# A nanobody against a clostridial TfoX/Sxy family protein

The target was a TfoX/Sxy family protein from Clostridia, possibly a single domain of it.

Target sequence: MGELQRLPNIGKELERQLYEVGITSPEELRRIGSRDAWLRIFAQDPSAGLAKLLALQGAIAGVNRNDLSETTKTNLQTFCSQYKPKRR

Starting nanobody, numbered sequentially along the chain: QVQLVESGGGLVQAGGSLRLSCAASGFLSSDDSWHWYRQAPGKEREWVAAIQGKGGRTHYADSVKGRFTISRDNAKNTVYLQMNSLKPEDTAVYYCNVLNLSSLYKVLGYWGQGTQVTVSS

All structures and binding outcomes here were computed, and none was measured.

## CDR2 and the middle of CDR3

The first design carried K54R in the nanobody's CDR2, and predicted binding was essentially unchanged. Neither lysine nor arginine made a stable contact there, although the binder's Trp111 lost its packing against target Tyr83. The starting sequence remained the template, the best design so far and the basis for the next.

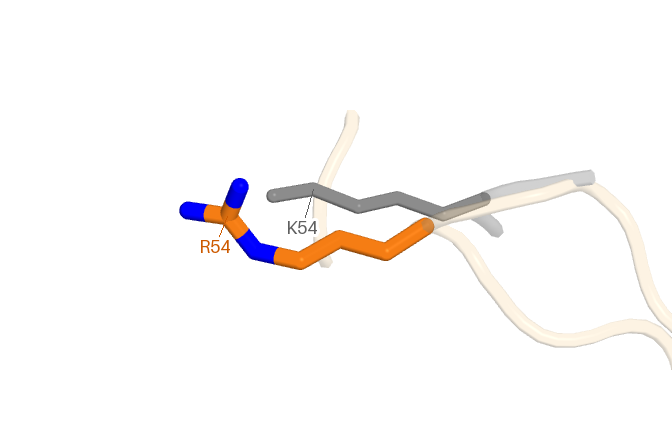
K54R, with no target residue near enough to draw; close-ups show old side chains in gray, new ones in orange and target residues in blue. Here and below, any dashes link polar atoms that lie close in one sampled model; the text goes by what most predictions agree on, which may be fewer bonds.

L104P with K106G, both in CDR3, reduced predicted binding. Leu104 had only grazed target Arg40, and Lys106 had grazed Asp36 and Arg40, but the variant could not be placed reliably. Proline restricts a backbone and glycine loosens it, so the pair may have altered the loop's shape.

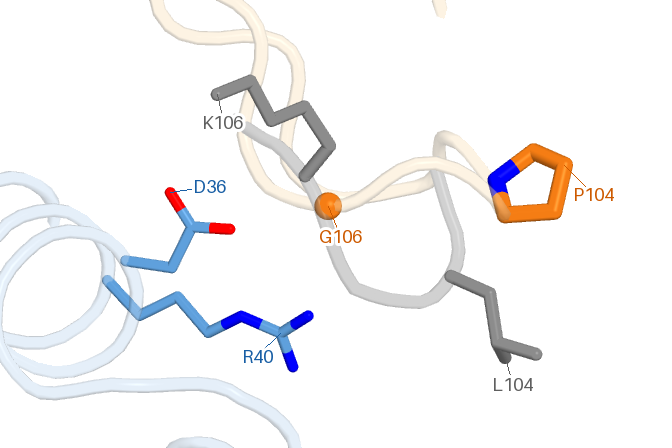
L104P and K106G beside target Asp36 and Arg40.

## The target helix from Asp36 to Gln44

S33N in CDR1 lowered predicted binding. Ser33 had packed against target Ala43 and hydrogen-bonded to its backbone. Asparagine gave no dependable pose, perhaps because it was too large for so close an approach.

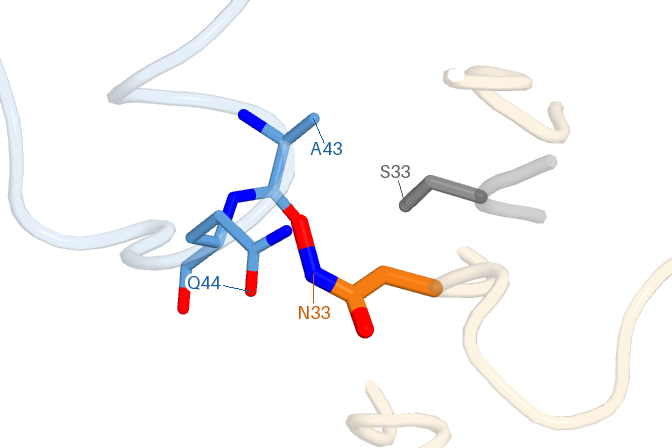
S33N beside target Ala43 and Gln44.

With L99Q and L101N in CDR3, predicted binding fell. Leu99 had rested on target Phe42, Ala43 and Tyr83, and Leu101 on Ala43. The variant's placement was uncertain. Polar amides probably suited this hydrophobic patch poorly, though neither substitution was tested alone.

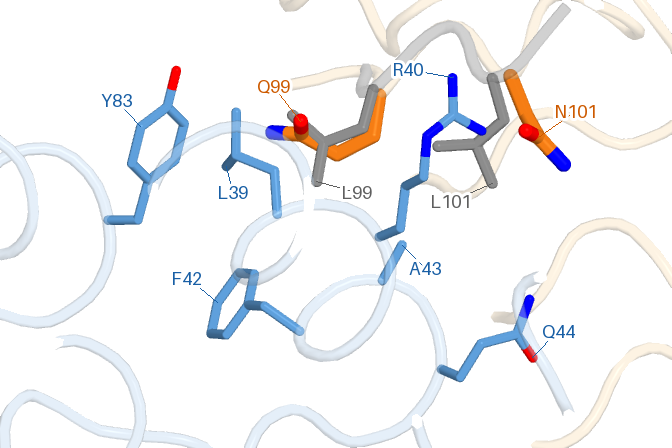
L99Q and L101N laid onto the template's pose, near target Leu39, Arg40, Phe42, Ala43, Gln44 and Tyr83.

Pairing S33K with Y105D reduced predicted binding and left the pose unresolved. A long, charged lysine replaced the serine beside target Ala43, while CDR3 lost the ring that had lain against target Arg31. Aspartate could in principle pair with that arginine, but no benefit was evident in this combination.

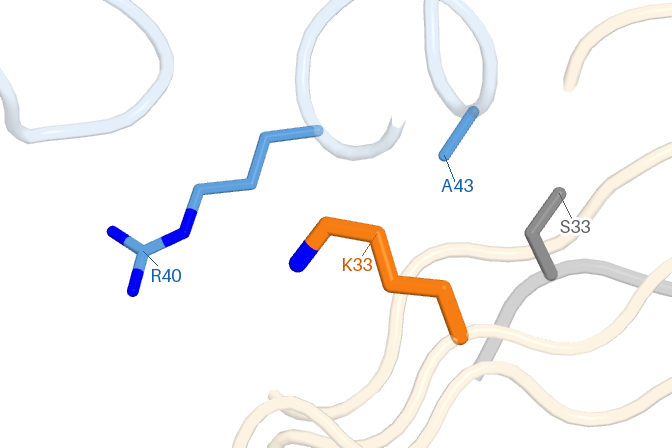
S33K beside target Arg40 and Ala43.

Predicted binding dropped with L99M and S103E, and no reliable complex emerged. Methionine kept position 99 hydrophobic but replaced the branched leucine on target Phe42, Ala43 and Tyr83 with a more flexible chain. Ser103 had bonded to target Arg40 through its backbone, which glutamate could also have done. Either substitution may have been responsible.

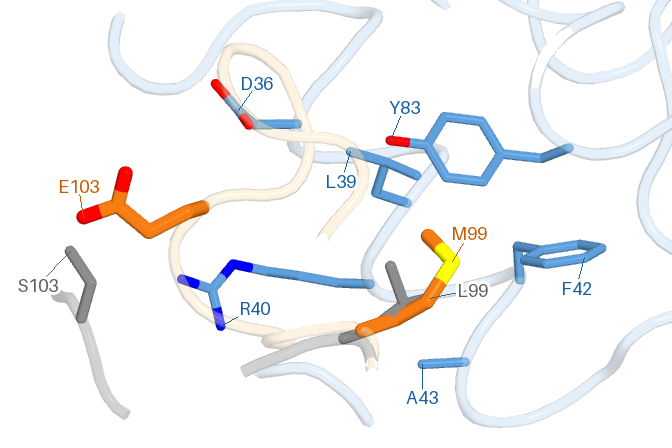
L99M and S103E laid onto the template's pose, near target Asp36, Leu39, Arg40, Phe42, Ala43 and Tyr83.

V107Q in CDR3 weakened predicted binding. Val107 had packed against target Leu39 and Arg40 while its backbone hydrogen-bonded to Asp36. The glutamine variant had no trustworthy pose, suggesting that a compact, nonpolar side chain helped seat the loop on the helix.

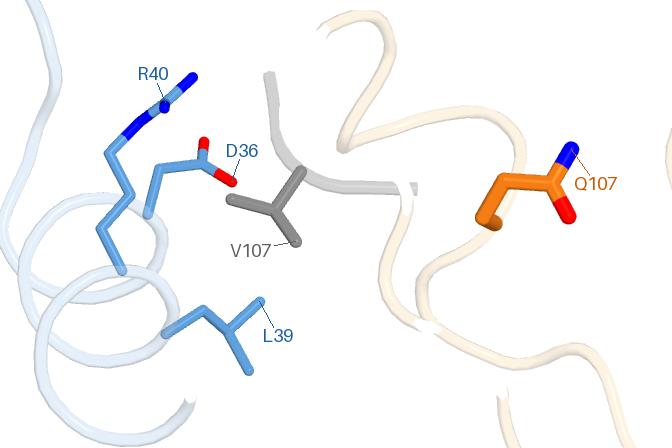
V107Q laid onto the template's pose, near target Asp36, Leu39 and Arg40.

The next design combined L99R and Y105S, and predicted binding was reduced. It put a charge where leucine had covered target Phe42, Ala43 and Tyr83, and removed the ring that met Arg31. Either could account for the failure to find a convincing pose.

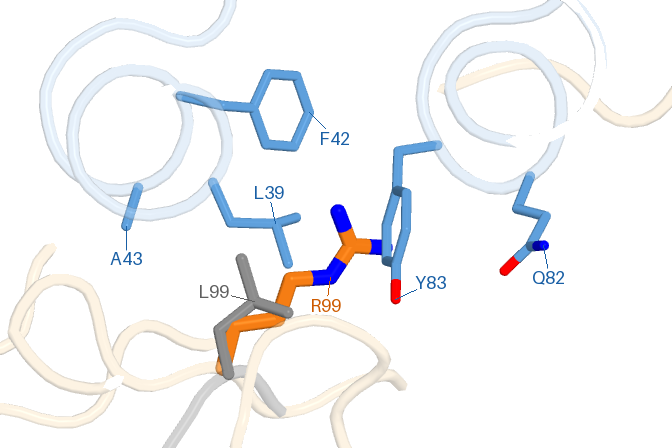
L99R laid onto the template's pose, near target Leu39, Phe42, Ala43, Gln82 and Tyr83.

L99W alone lowered predicted binding. Tryptophan offered ample nonpolar surface to the target's Phe42, Ala43 and Tyr83, yet its placement was unreliable. The site therefore seemed to select for size and shape as well as hydrophobicity.

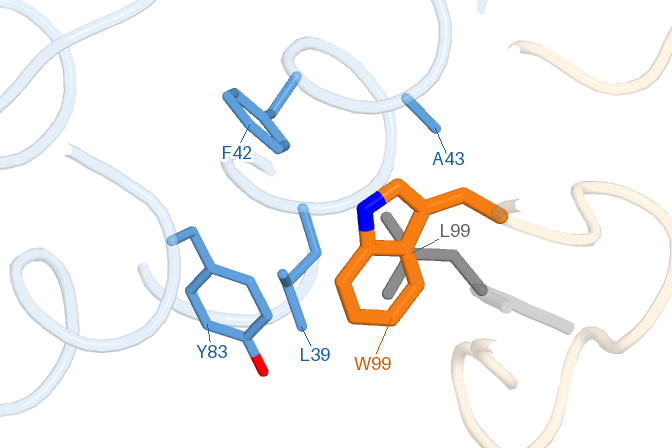
L99W beside target Leu39, Phe42, Ala43 and Tyr83.

Under S33F, predicted binding declined and the pose became uncertain. Phenylalanine could not reproduce serine's side-chain hydrogen bonding near target Ala43. As with asparagine, its extra bulk may have crowded the helix.

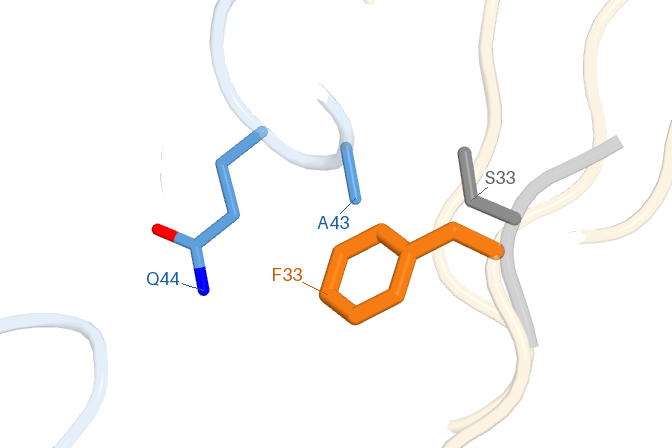
S33F beside target Ala43 and Gln44.

S33V together with Y105L reduced predicted binding, again without a credible pose. Valine was closer to serine in size but had no hydroxyl for target Ala43, and leucine lacked tyrosine's flat face for Arg31. Their effects could not be separated. None of the substitutions up to this point was kept.

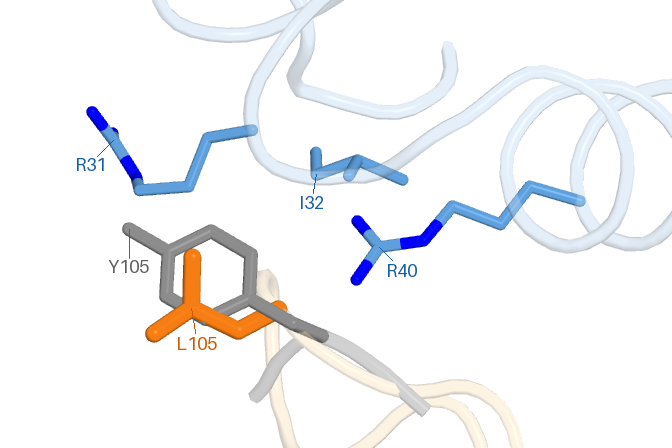
Y105L beside target Arg31, Ile32 and Arg40.

## CDR3 along target Arg40 and Tyr83

S103R improved predicted binding and became the template. Like serine, Arg103 hydrogen-bonded to target Arg40 through its backbone. The new side chain found no partner, so the contacts did not explain the gain.

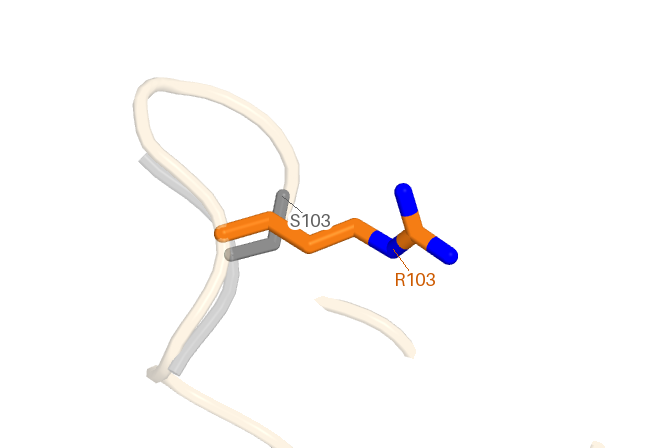
S103R, with no target residue near enough to draw.

Adding L104P and G109D improved predicted binding, and both were carried forward. Where Leu104 had only brushed target Arg40, Pro104 formed a backbone hydrogen bond to it. Gly109 had scarcely reached target Tyr83, whereas Asp109 hydrogen-bonded to it, a natural pairing of carboxylate and tyrosine hydroxyl. Proline may also have steadied the loop, but neither substitution could be credited alone. The earlier loss with L104P thus probably reflected K106G or the different surrounding sequence.

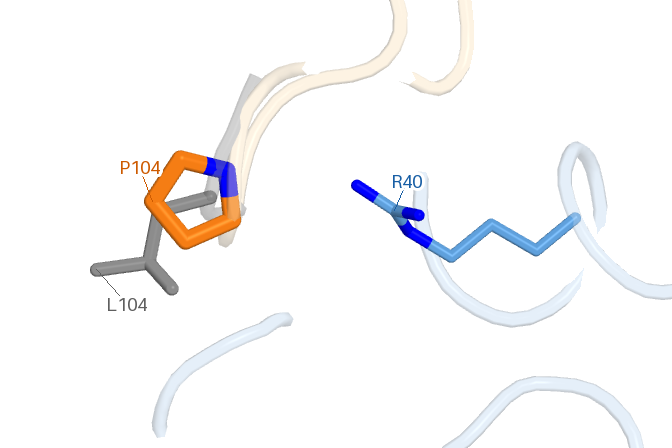
L104P beside target Arg40.

L99F reduced predicted binding and was dropped. In this template, Leu99 packed on target Leu39, Phe42 and Ala43. Phenylalanine kept Phe42 and Ala43 but exchanged Leu39 for Tyr83, while the binder's His35 gained packing and a backbone-directed hydrogen bond at target Ala43. Those additions did not compensate, consistent with leucine fitting this patch better than a ring.

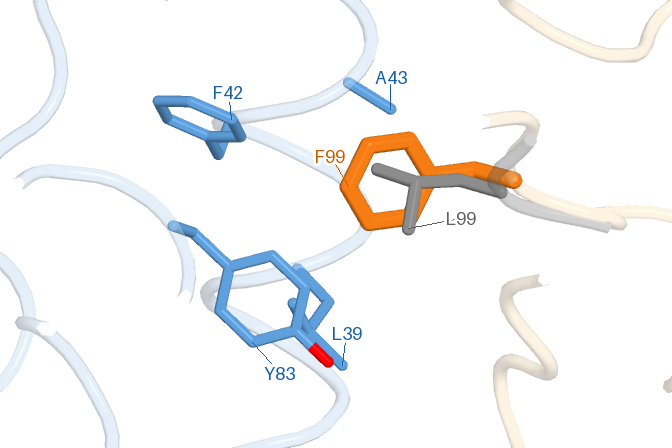
L99F beside target Leu39, Phe42, Ala43 and Tyr83.

## The margins of the interface

With L28T in CDR1, predicted binding improved, and this design became the template. Neither residue held a steady contact with the target. Elsewhere, the binder's Leu99 lost its packing on target Ala43, and its Tyr105 lost target Ile32. The contacts left the gain unexplained, though an indirect effect on CDR1 was possible.

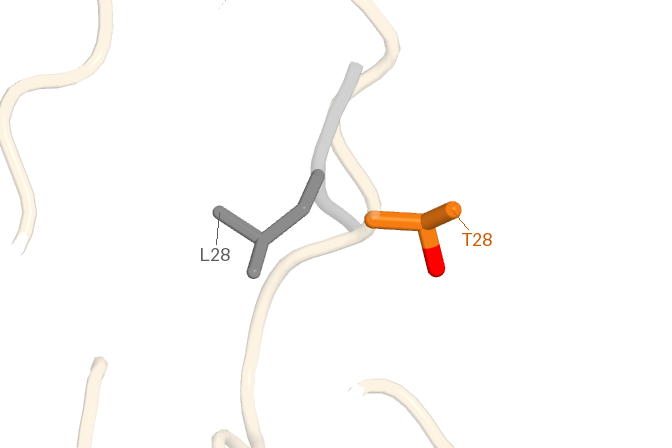
L28T, with no target residue near enough to draw.

K54R combined with K106R greatly reduced predicted binding and was not kept. Arg54 now skimmed target Glu20 and Gln44, while Arg106 touched Asp36 and Arg40 as lightly as lysine had. The binder's Leu99 and Tyr105 regained target Ala43 and Ile32, respectively. None of this accounted for so large a loss. K54R had been neutral in the starting sequence, which cast suspicion on K106R without isolating it.

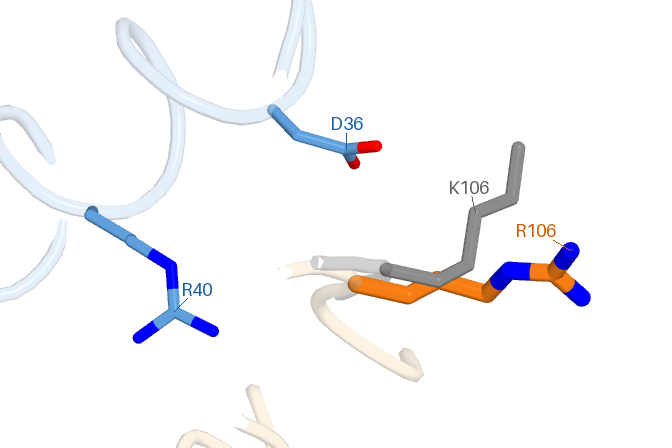
K106R beside target Asp36 and Arg40.

D31F in CDR1 sharply reduced predicted binding and was discarded. Neither side chain engaged the target steadily. The binder's Leu101 lost its backbone hydrogen bond to target Arg40, although its Gln52 gained a bond to the target's Gln44 backbone and its Leu99 regained Ala43. Replacing a charged residue with a large hydrophobic one may have shifted the neighboring loops.

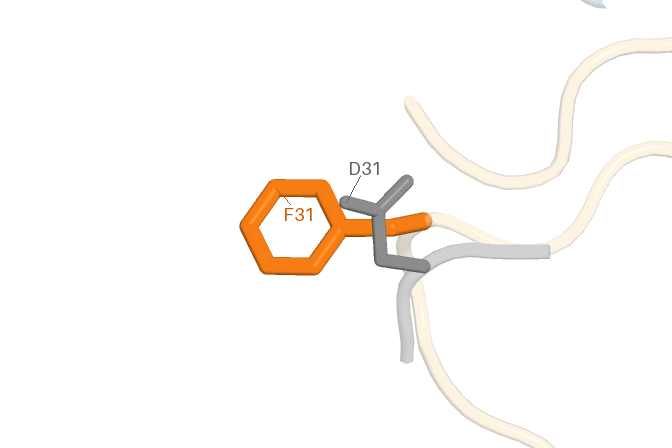
D31F, with no target residue near enough to draw.

## The whole interface

The best design carried L28T, S103R, L104P and G109D. Its predicted binding was greatly improved over the start, and its modelled interface was moderately confident.

Final sequence: QVQLVESGGGLVQAGGSLRLSCAASGFTSSDDSWHWYRQAPGKEREWVAAIQGKGGRTHYADSVKGRFTISRDNAKNTVYLQMNSLKPEDTAVYYCNVLNLSRPYKVLDYWGQGTQVTVSS

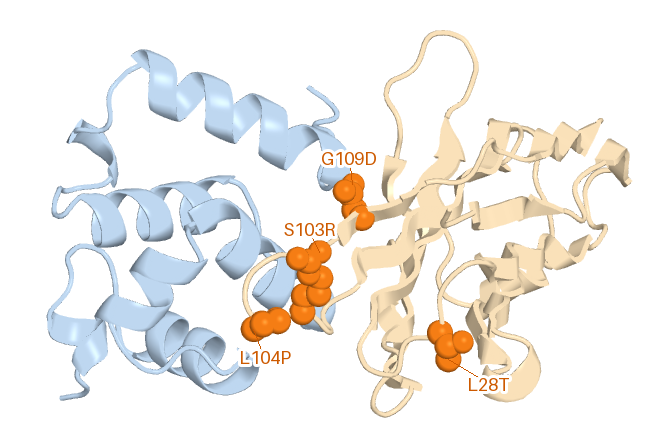
The final complex, with the target in pale blue, the binder in pale orange and the side chains that differ from the start as orange spheres.

The predictions favored a CDR3 that lay closely along the target's helix from Asp36 to Gln44. In the final model, the binder's Leu101 and Arg103 hydrogen-bonded through their backbones to target Arg40, and its Val107 did so to Asp36. Binder Leu99 and Val107 packed on target Leu39, and Leu101 on Arg40 and Ala43. Modest, branched hydrophobic side chains were preferred at 99 and 107, and a small serine at 33 beside target Ala43. Binder Tyr105 covered target Arg31, though it was only ever replaced alongside another substitution.

The target's Tyr83 was held by the binder's Tyr37, Asp109 and Trp111, which supplied aromatic packing and hydrogen bonds. Other supporting contacts went untested: binder His35 on target Phe42, Gln52 on Gln44, Trp47 and His59 on Pro46, and Arg45 bonded to the Gln82 backbone.

On the binder, the predictions favored threonine at 28, arginine at 103, and proline at 104 together with aspartate at 109. They argued against larger residues at 33, aromatic rings at 99, glutamine at 107 and phenylalanine at 31. Evidence against polar residues at 99 and 101, and against replacing Lys106, came only from paired substitutions. Added contacts alone were a poor guide, since several designs gained them while predicted binding fell.